# Molecular recognition at a tryptophan site in an AraC effector-binding domain

A tryptophan, with its broad indole ring, is the landmark of this site on an AraC effector-binding domain-containing protein from Paenibacillus. It sits in a helix, and neighbouring strands and loops make up the rest of the surface. The binder is a helical miniprotein of 78 residues. All structures and binding effects described here are computed rather than measured, and may be mistaken.

Target sequence: MEIRFERWPSWRIAYIRRRGPYGAGNIQTMEALKGWARAHKLLHHSTAILGIAQDNPDITPPEHCRYDAGIILPDADSDEGRLLSKEIPMPWDDHIHQGKLAEGEYLVCKIKHTAEHIEQAWKRIFQAVEHHGYRMDHKPVIERYSEDLVSEGYCELCVPVSG

Starting binder: MTEEEIEKLAKEAIEEVKKLNSQLKQYEIIFSYLKAMTLEEKRIFVDKLLENAGDVEELIKFLKYFSFSALLELMSGN

Here is the predicted structure of the unmutated complex.
């Protein structure tokens, strides 16, 4: 299980936020985002899709838990971003929001979605943190998907750090 | 438990955590306290951890986003 370090720029994202108990509703939220993205020809095999747990359900009342399902958009100043603005003019659907994912540094671990692989990934993340002298940053842990990863049965656990 | 009793546990947890150099073990200690609490007690406990954290404040702030089991619920299923 390999850990990668990545520096992320600030990204524009389109996202759907669900408020409520984590579980089946979050899956429905992700499928709704993918459906919207697919309908607007945003969903390519390399497109990054993000699952963002904004709250820790172990210590947050279920009715206050927020989950964001998001897609990274092209830079507004790029050729792709300008084309996107012409093809999908604002306003979008009522439930689709535009936001920014702040720039940051992440430790990234490829995982299968099982208790064993998630626990092992965290063990390896903390080992890397201790070895390199990182600190955990005060922002959400992110699950990152792409068609290539999903076709192999994987996603990426992205843990925010600073150093 | 009363808020005063929860604060005593939070101070004890902070003292235990400060003796350790491994962040994973530090979080394991914190989760062992949380396991015995109701959701309302957990909320108070986390607030008291923050109030008493001192030089481990950054460790406690990330607790807001860290759960060993949370990702299983988010992604649901194989």
């Amino acid at each position: 299980m390999e850990i990668r370090f990545e520096r992320w720029p600030s990204w524009r994202i389109a996202y759907i936020r669900r408020r409520g108990p984590y579980g089946a509703g979050n899956i429905q939220t992700m499928e709704a985002l993918k459906g919207w993205a697919r309908a607007h020809k945003l969903l390519h095999h390399s497109t990054a899709i993000l699952g963002i747990a904004q709250d820790n359900p172990d210590i947050t009342p279920p009715e206050h838990c927020r989950y964001d399902a998001g897609i990274i958009l092209p830079d507004a100043d790029s050729d792709e971003g300008r084309l996107l603005s012409k093809e999908i003019p604002m306003p979008w659907d009522d439930h689709i929001h535009q936001g920014k994912l702040a720039e940051g540094e992440y430790l990234v671990c490829k995982i299968k979605h099982t208790a064993e692989h998630i626990e092992q990934a965290w063990k390896r993340i903390f080992q890397a943190v201790e070895h390199h002298g990182y600190r955990m940053d005060h922002k959400p842990v992110i699950e990152r998907y792409s068609e290539d990863l999903v076709s192999e049965g994987y996603c990426e656990l992205c843990v925010p750090v600073s150093g | 438990m009363t808020e005063e009793e929860i604060e005593k546990l939070a101070k004890e947890a902070i003292e235990e955590v400060k003796k350790l150099n491994s962040q994973l073990k530090q979080y394991e200690i914190i989760f062992s306290y949380l396991k015995a609490m109701t959701l309302e007690e957990k909320r108070i406990f986390v607030d008291k951890l923050l109030e008493n954290a001192g030089d481990v404040e950054e460790l406690i702030k990330f607790l807001k986003y860290f759960s060993f089991s949370a990702l299983l619920e988010l992604m649901s299923g194989n």

In the starting model, the binder's Phe66 lies against that tryptophan, Trp122, and the nearby Phe126. Binder helix 2 also meets Phe126, while helix 3 rests on the target loop around Ile59. Helix 4 runs past the target's Asn56 and His138, and helix 5 reaches Ile118 and the strands around Glu143.

Each variant is made from, and compared with, the reference: the best design so far, initially the starting binder. Substitutions always refer to the binder.

## The Ile59 loop and the Trp122 helix

With Val46→Ala, in helix 3, the modelled interaction gets weaker. Valine packs against the target's Ile59, and alanine still reaches it, but with less nonpolar surface. The binder's Leu34 also loses Ile59, Leu39 exchanges the target's Pro61 for Pro62, and Gln23 leaves Phe126. The branched valine may help seat helix 3 on the loop, and it is retained.

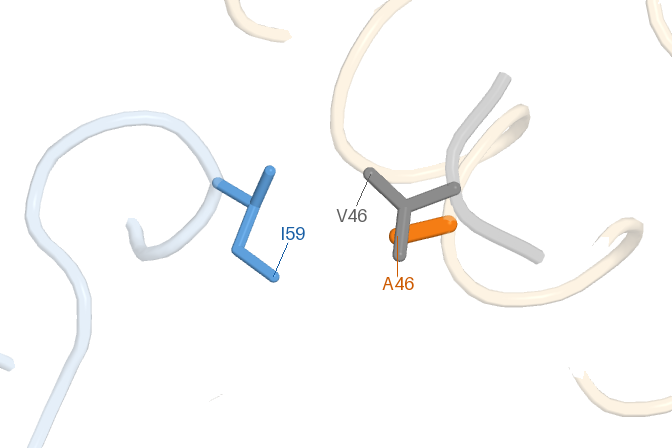
Val46→Ala beside the target's Ile59, with the old side chain in gray, the new one in orange and target residues in blue. Only one of the repeated predictions is pictured each time, with dashes for its possible hydrogen bonds; a bond that most other predictions lack is treated as absent in the text.

Phe68→Lys, in helix 5, strengthens the modelled interaction. The phenylalanine only grazes the target's Ile118, whereas lysine lies against Trp122. Its flexible hydrocarbon stem can pack on an indole ring while its charged tip stays available to water or acidic groups, which plausibly suits this position better than an underused aromatic ring. This variant becomes the reference.

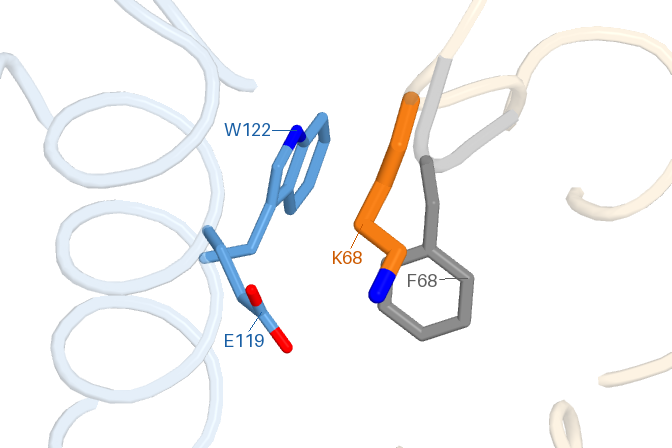
Phe68→Lys with the target's Glu119 and Trp122.

Val46→Thr + Phe62→Tyr + Ala70→Met makes the modelled interaction much weaker. No reliable binding arrangement emerges, so only the old contacts can guide interpretation. Val46 touches the target's Ile59; Phe62, in helix 4, packs among Trp122, Met136, Val141 and Pro160; and Ala70, in helix 5, meets Tyr22 and Pro57. The variant brings hydroxyl groups to nonpolar contacts and bulk to the place of a methyl group. Any of these could be costly, and none is carried forward.

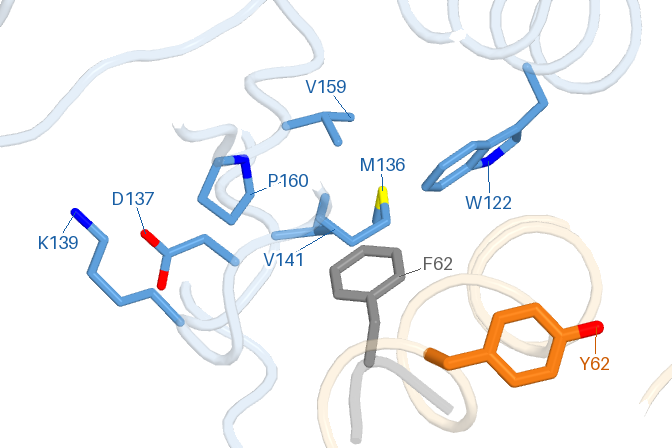
Phe62→Tyr among the target's Trp122, Met136, Asp137, Lys139, Val141, Val159 and Pro160.

## The strands around Glu143 and the contacts with Asn56

Under Met75→Lys, in helix 5, the modelled interaction weakens sharply. Methionine packs against the target's Ile111, His113, Glu143, Tyr145 and Cys155, and its backbone hydrogen-bonds to His113. The lysine variant cannot be placed with confidence. A nearby glutamate might seem to invite a positive charge, but shedding water to enter this partly nonpolar patch probably costs more than ion pairing returns. Met75 stays.

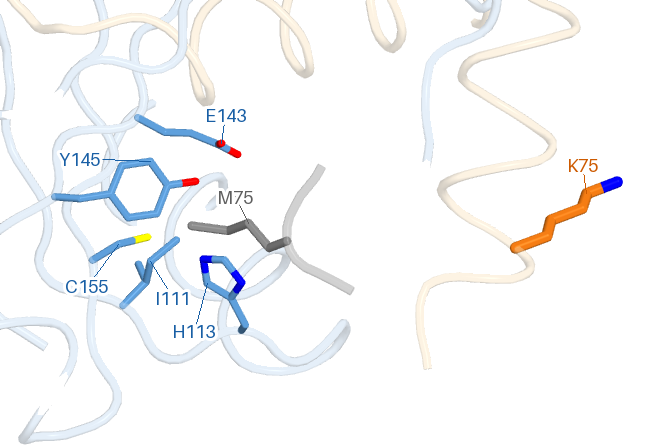
Met75→Lys, with the variant laid onto the earlier design's pose, beside the target's Ile111, His113, Glu143, Tyr145 and Cys155.

Phe66→His, in the loop between helices 4 and 5, leaves the modelled interaction far weaker. Phenylalanine packs on the target's Trp122 and Phe126 while its backbone hydrogen-bonds to Asn56; with histidine, the binder's position becomes uncertain. Imidazole is aromatic too, but it is smaller and its nitrogens need polar partners. The likely requirement is a hydrophobic ring, and the reference keeps Phe66.

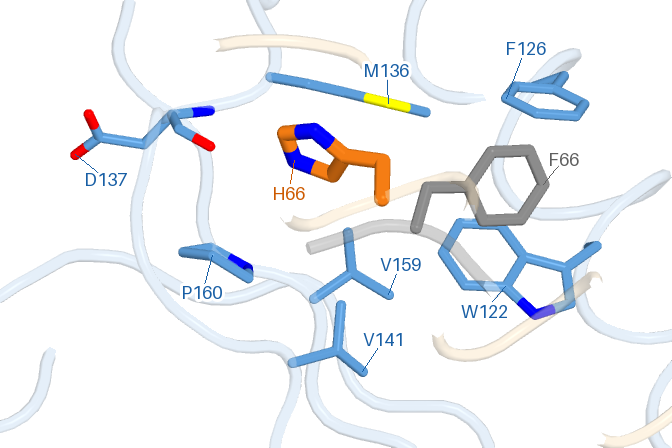
Phe66→His with the target's Trp122, Phe126, Met136, Asp137, Val141, Val159 and Pro160.

For Leu63→Lys, in helix 4, the result is a much weaker modelled interaction. Leu63 contributes a backbone hydrogen bond to the target's Asn56, which lysine could in principle also make, yet no dependable complex is predicted. The contacts do not explain this. Leucine may support the binder's own fold in this region, and it remains in place.

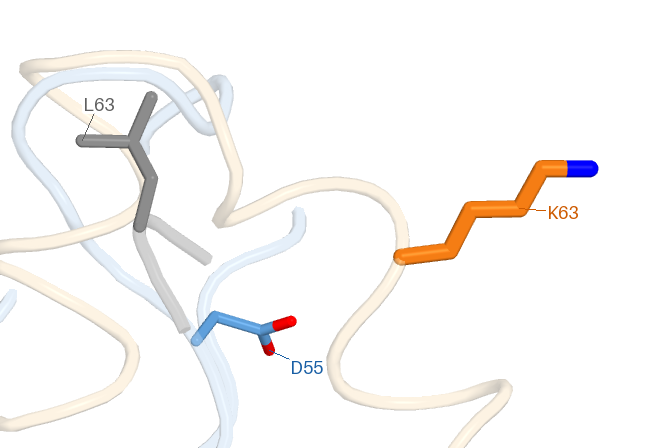
Leu63→Lys, with the variant laid onto the earlier design's pose, near the target's Asp55.

Met75→Ala leaves the modelled interaction essentially unchanged. Alanine preserves both the backbone hydrogen bond and the packing with the target's His113, while giving up Ile111, Glu143, Tyr145 and Cys155. Methionine's long reach therefore seems dispensable, and the result with lysine more likely reflects the added charge than the lost packing. With no gain, the reference keeps methionine.

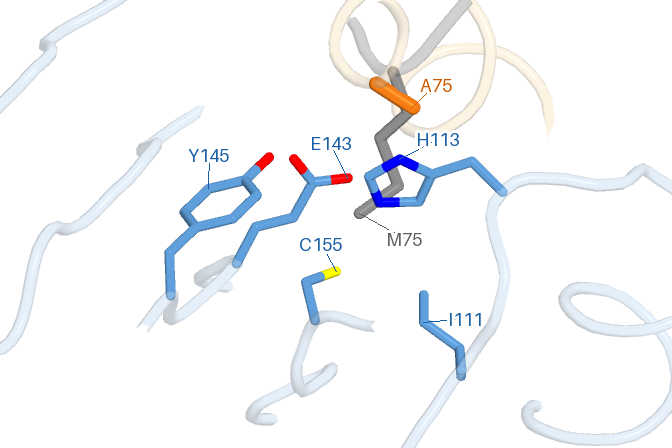
Met75→Ala with the target's Ile111, His113, Glu143, Tyr145 and Cys155.

## The flanks, from His138 to Pro61 and His113

The modelled interaction holds about steady with Lys61→Arg, in helix 4. Both side chains lie against the target's His138, and elsewhere the binder's Leu74 picks up Tyr22. This position appears to accept either long, basic residue, with no evident benefit from arginine's flat guanidinium group. Lys61 is kept.

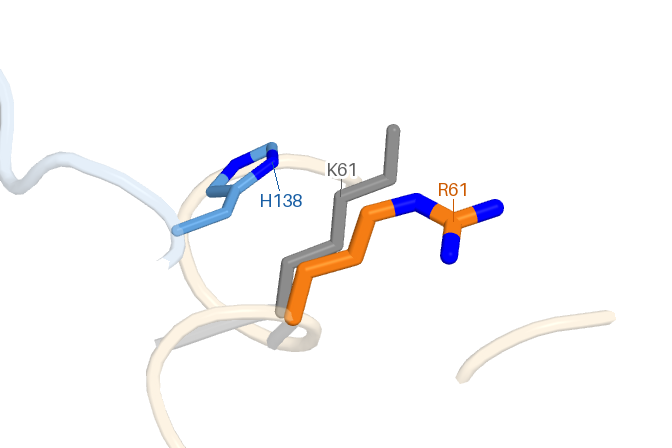
Lys61→Arg beside the target's His138.

Leu72→Met, in helix 5, weakens the modelled interaction. Methionine meets the same target residues as leucine, Ala115 and Ile118, but the surroundings shift. The binder's Phe62 loses Trp122 and Val141, and Phe66 gains Val141 while losing its backbone hydrogen bond to Asn56. Ser67 now bonds to Asn56, and Leu74 touches Gly51. Leucine's more compact, branched shape may hold the central aromatic residues in a better position, and it is retained.

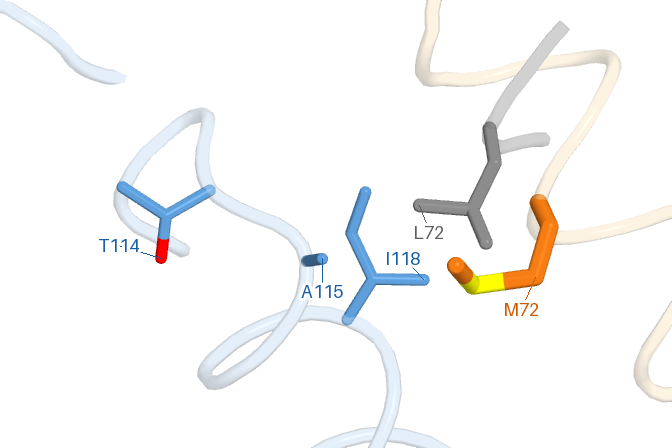
Leu72→Met with the target's Thr114, Ala115 and Ile118.

With Leu39→Ile, in helix 3, the modelled interaction grows stronger. Both isomers pack on the target's Ile59, Thr60 and Pro61, so the contacts alone do not account for the gain. Isoleucine branches closer to the backbone and may fit the contour of this loop more closely. The new reference carries Ile39 along with Lys68.

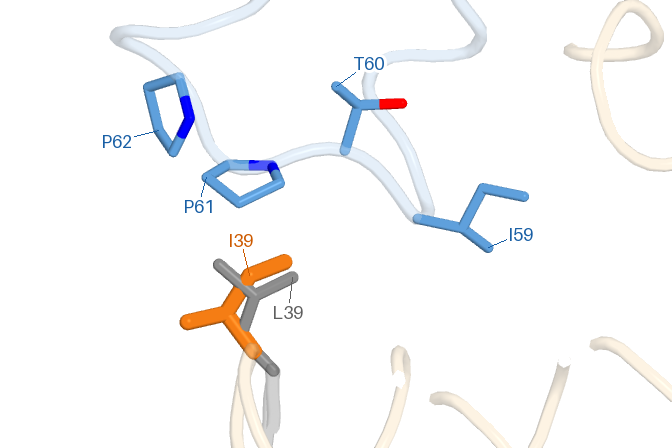
Leu39→Ile against the target's Ile59, Thr60, Pro61 and Pro62.

Met75→Ser brings a large weakening of the modelled interaction. In the current reference, methionine packs on the target's His113, Glu143, Tyr145 and Cys155; with serine, no trustworthy arrangement is found. Small size is an unlikely cause, since alanine was tolerated in the previous reference. The results with lysine, alanine and serine together suggest a preference for a nonpolar side chain, although serine's lower tendency to form helices could contribute. Met75 again stays.

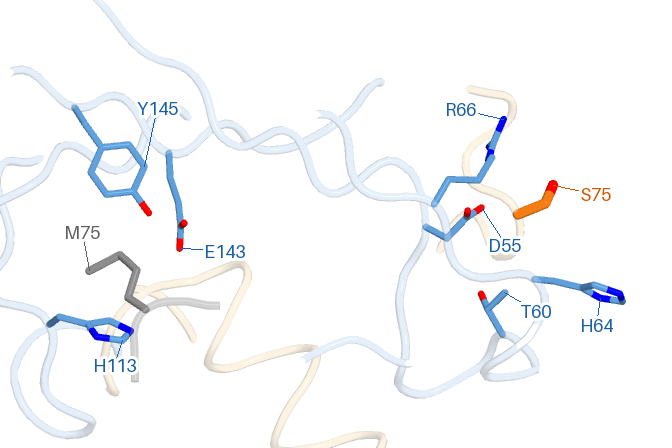
Met75→Ser, with the variant laid onto the earlier design's pose, shown with the target's Asp55, Thr60, His64, Arg66, His113, Glu143 and Tyr145.

## The surfaces facing binder helices 2 and 3

Leu24→Phe, in helix 2, gives a weaker modelled interaction. Leucine packs on the target's Lys123 and Phe126, whereas phenylalanine keeps only Phe126. The binder gains hydrogen bonds from Ser22 to Glu130 and from Ser67 to Asn56, and Arg43 reaches Pro61. However, Leu34 leaves Ile59, and Ile39 loses Thr60 and Pro61. In this setting the larger ring seems to shift the binder at the expense of its loop packing, and the reference is unchanged.

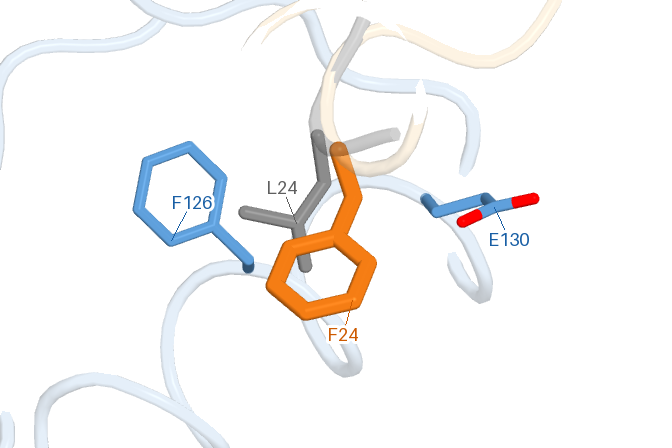
Leu24→Phe, with the old binder laid onto the new pose, beside the target's Phe126 and Glu130.

Ile39→Trp + Lys61→Glu + Leu63→Asn greatly weakens the modelled interaction. Tryptophan spreads further than isoleucine, covering the target loop from Asp58 to Pro62. Glu61 still touches His138, and Asn63 retains the backbone hydrogen bond to Asn56. Despite some new contacts elsewhere, the binder's Glu58 loses its hydrogen bond to His138, and Leu71 loses His113 and Glu143. Bulk, charge reversal or the loss of leucine could each be responsible, and all three substitutions are dropped.

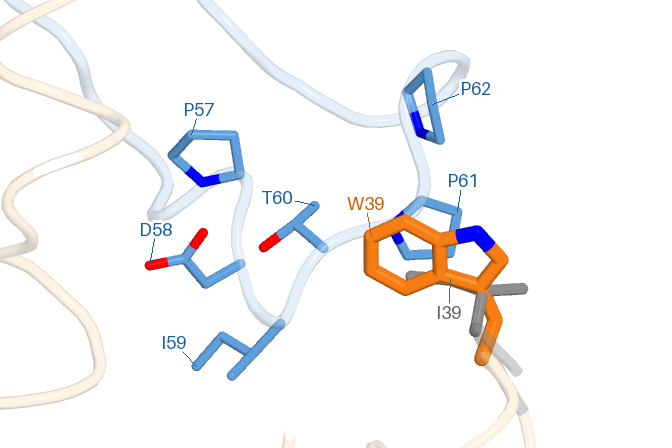
Ile39→Trp along the target's Pro57, Asp58, Ile59, Thr60, Pro61 and Pro62.

The modelled interaction gets stronger with Leu24→Phe + Phe31→Met + Lys42→Arg. Phe24 now keeps both of leucine's target partners, Lys123 and Phe126, adds Trp122, and makes a backbone hydrogen bond to Glu130. Met31, also in helix 2, only brushes Asp58, as phenylalanine did. In helix 3, Arg42 preserves lysine's hydrogen bond to the Asp58 backbone and adds packing on Ile59.

Nearby, the binder's Ser22 bonds to Glu130, and Gln23 engages Arg135 and the Met136 backbone. Meanwhile Leu34 loses Ile59, Glu58 loses His138 and Phe62 loses Val141. Because Leu24→Phe alone was unfavorable, the gain appears to depend on one or both accompanying substitutions, whose effects cannot be separated. All three enter the reference.

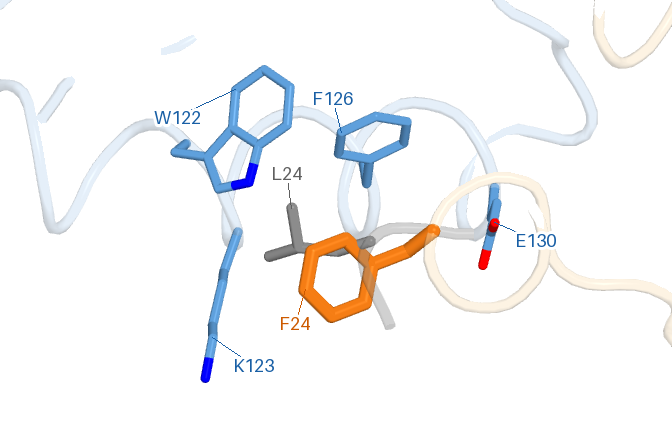
Leu24→Phe with the target's Trp122, Lys123, Phe126 and Glu130.

After Tyr27→Lys + Ile39→Gln + Arg42→Ala, the modelled interaction is far weaker. In the reference, Tyr27 of helix 2 packs on the target's Trp122 and Phe126, Ile39 covers Ile59 and Thr60, and Arg42 reaches Ile59 and the Asp58 backbone. The variant has no well-defined placement. Removing an aromatic ring, a nonpolar contact and a hydrogen-bond donor probably undermines both surfaces at once, though the share of each is unknown. The reference stands.

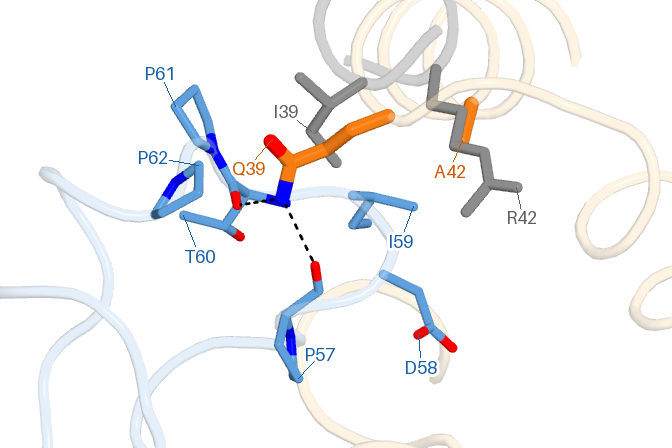
Ile39→Gln and Arg42→Ala beside the target's Pro57, Asp58, Ile59, Thr60, Pro61 and Pro62.

## The interface as a whole

The best design carries Leu24→Phe + Phe31→Met + Leu39→Ile + Lys42→Arg + Phe68→Lys. Its modelled interaction is much stronger than that of the starting binder, and its interface is predicted with confidence. In this model, Lys68 both packs on the target's Trp122 and forms a salt bridge with Glu119.

Final binder: MTEEEIEKLAKEAIEEVKKLNSQFKQYEIIMSYLKAMTIEERRIFVDKLLENAGDVEELIKFLKYFSKSALLELMSGN

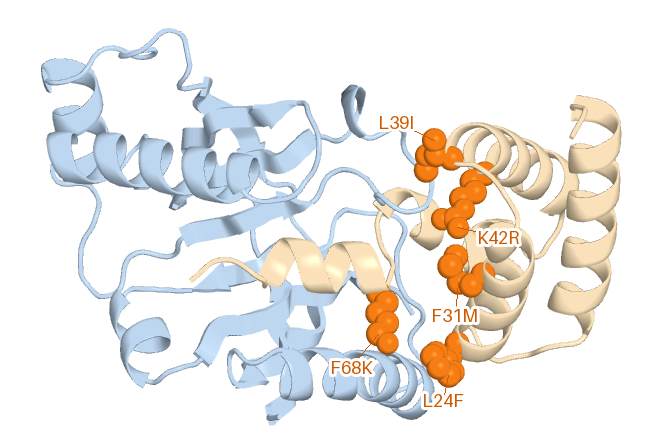
The final complex, with the target in pale blue, the binder in pale orange and the side chains that differ from the start as orange spheres.

The predictions favor a binder that covers the target's Trp122, Phe126 and Met136 with aromatic side chains, supplied here by Phe24, Tyr27, Phe62 and Phe66. The case for a hydrophobic ring is clearest at position 66, while Phe24 is favored only in combination with Met31 and Arg42. At position 68, beside the target's Glu119, lysine is preferred to phenylalanine.

On the target's Ile59 loop, they favor branched nonpolar residues, Ile39 and Val46, with a long basic side chain at position 42 reaching the Asp58 backbone. Leucine is the preferred residue at position 63, whose backbone bonds to the target's Asn56, and at position 72. Binder Leu71, Leu74 and Met75 cover the target's strands, with alanine also acceptable at 75, and position 61 takes lysine or arginine.

The changes to avoid, by these predictions, are lysine or serine at 75, histidine at 66, lysine at 63, methionine at 72 and alanine at 46. Making several of the nonpolar contact positions polar at once is also disfavored.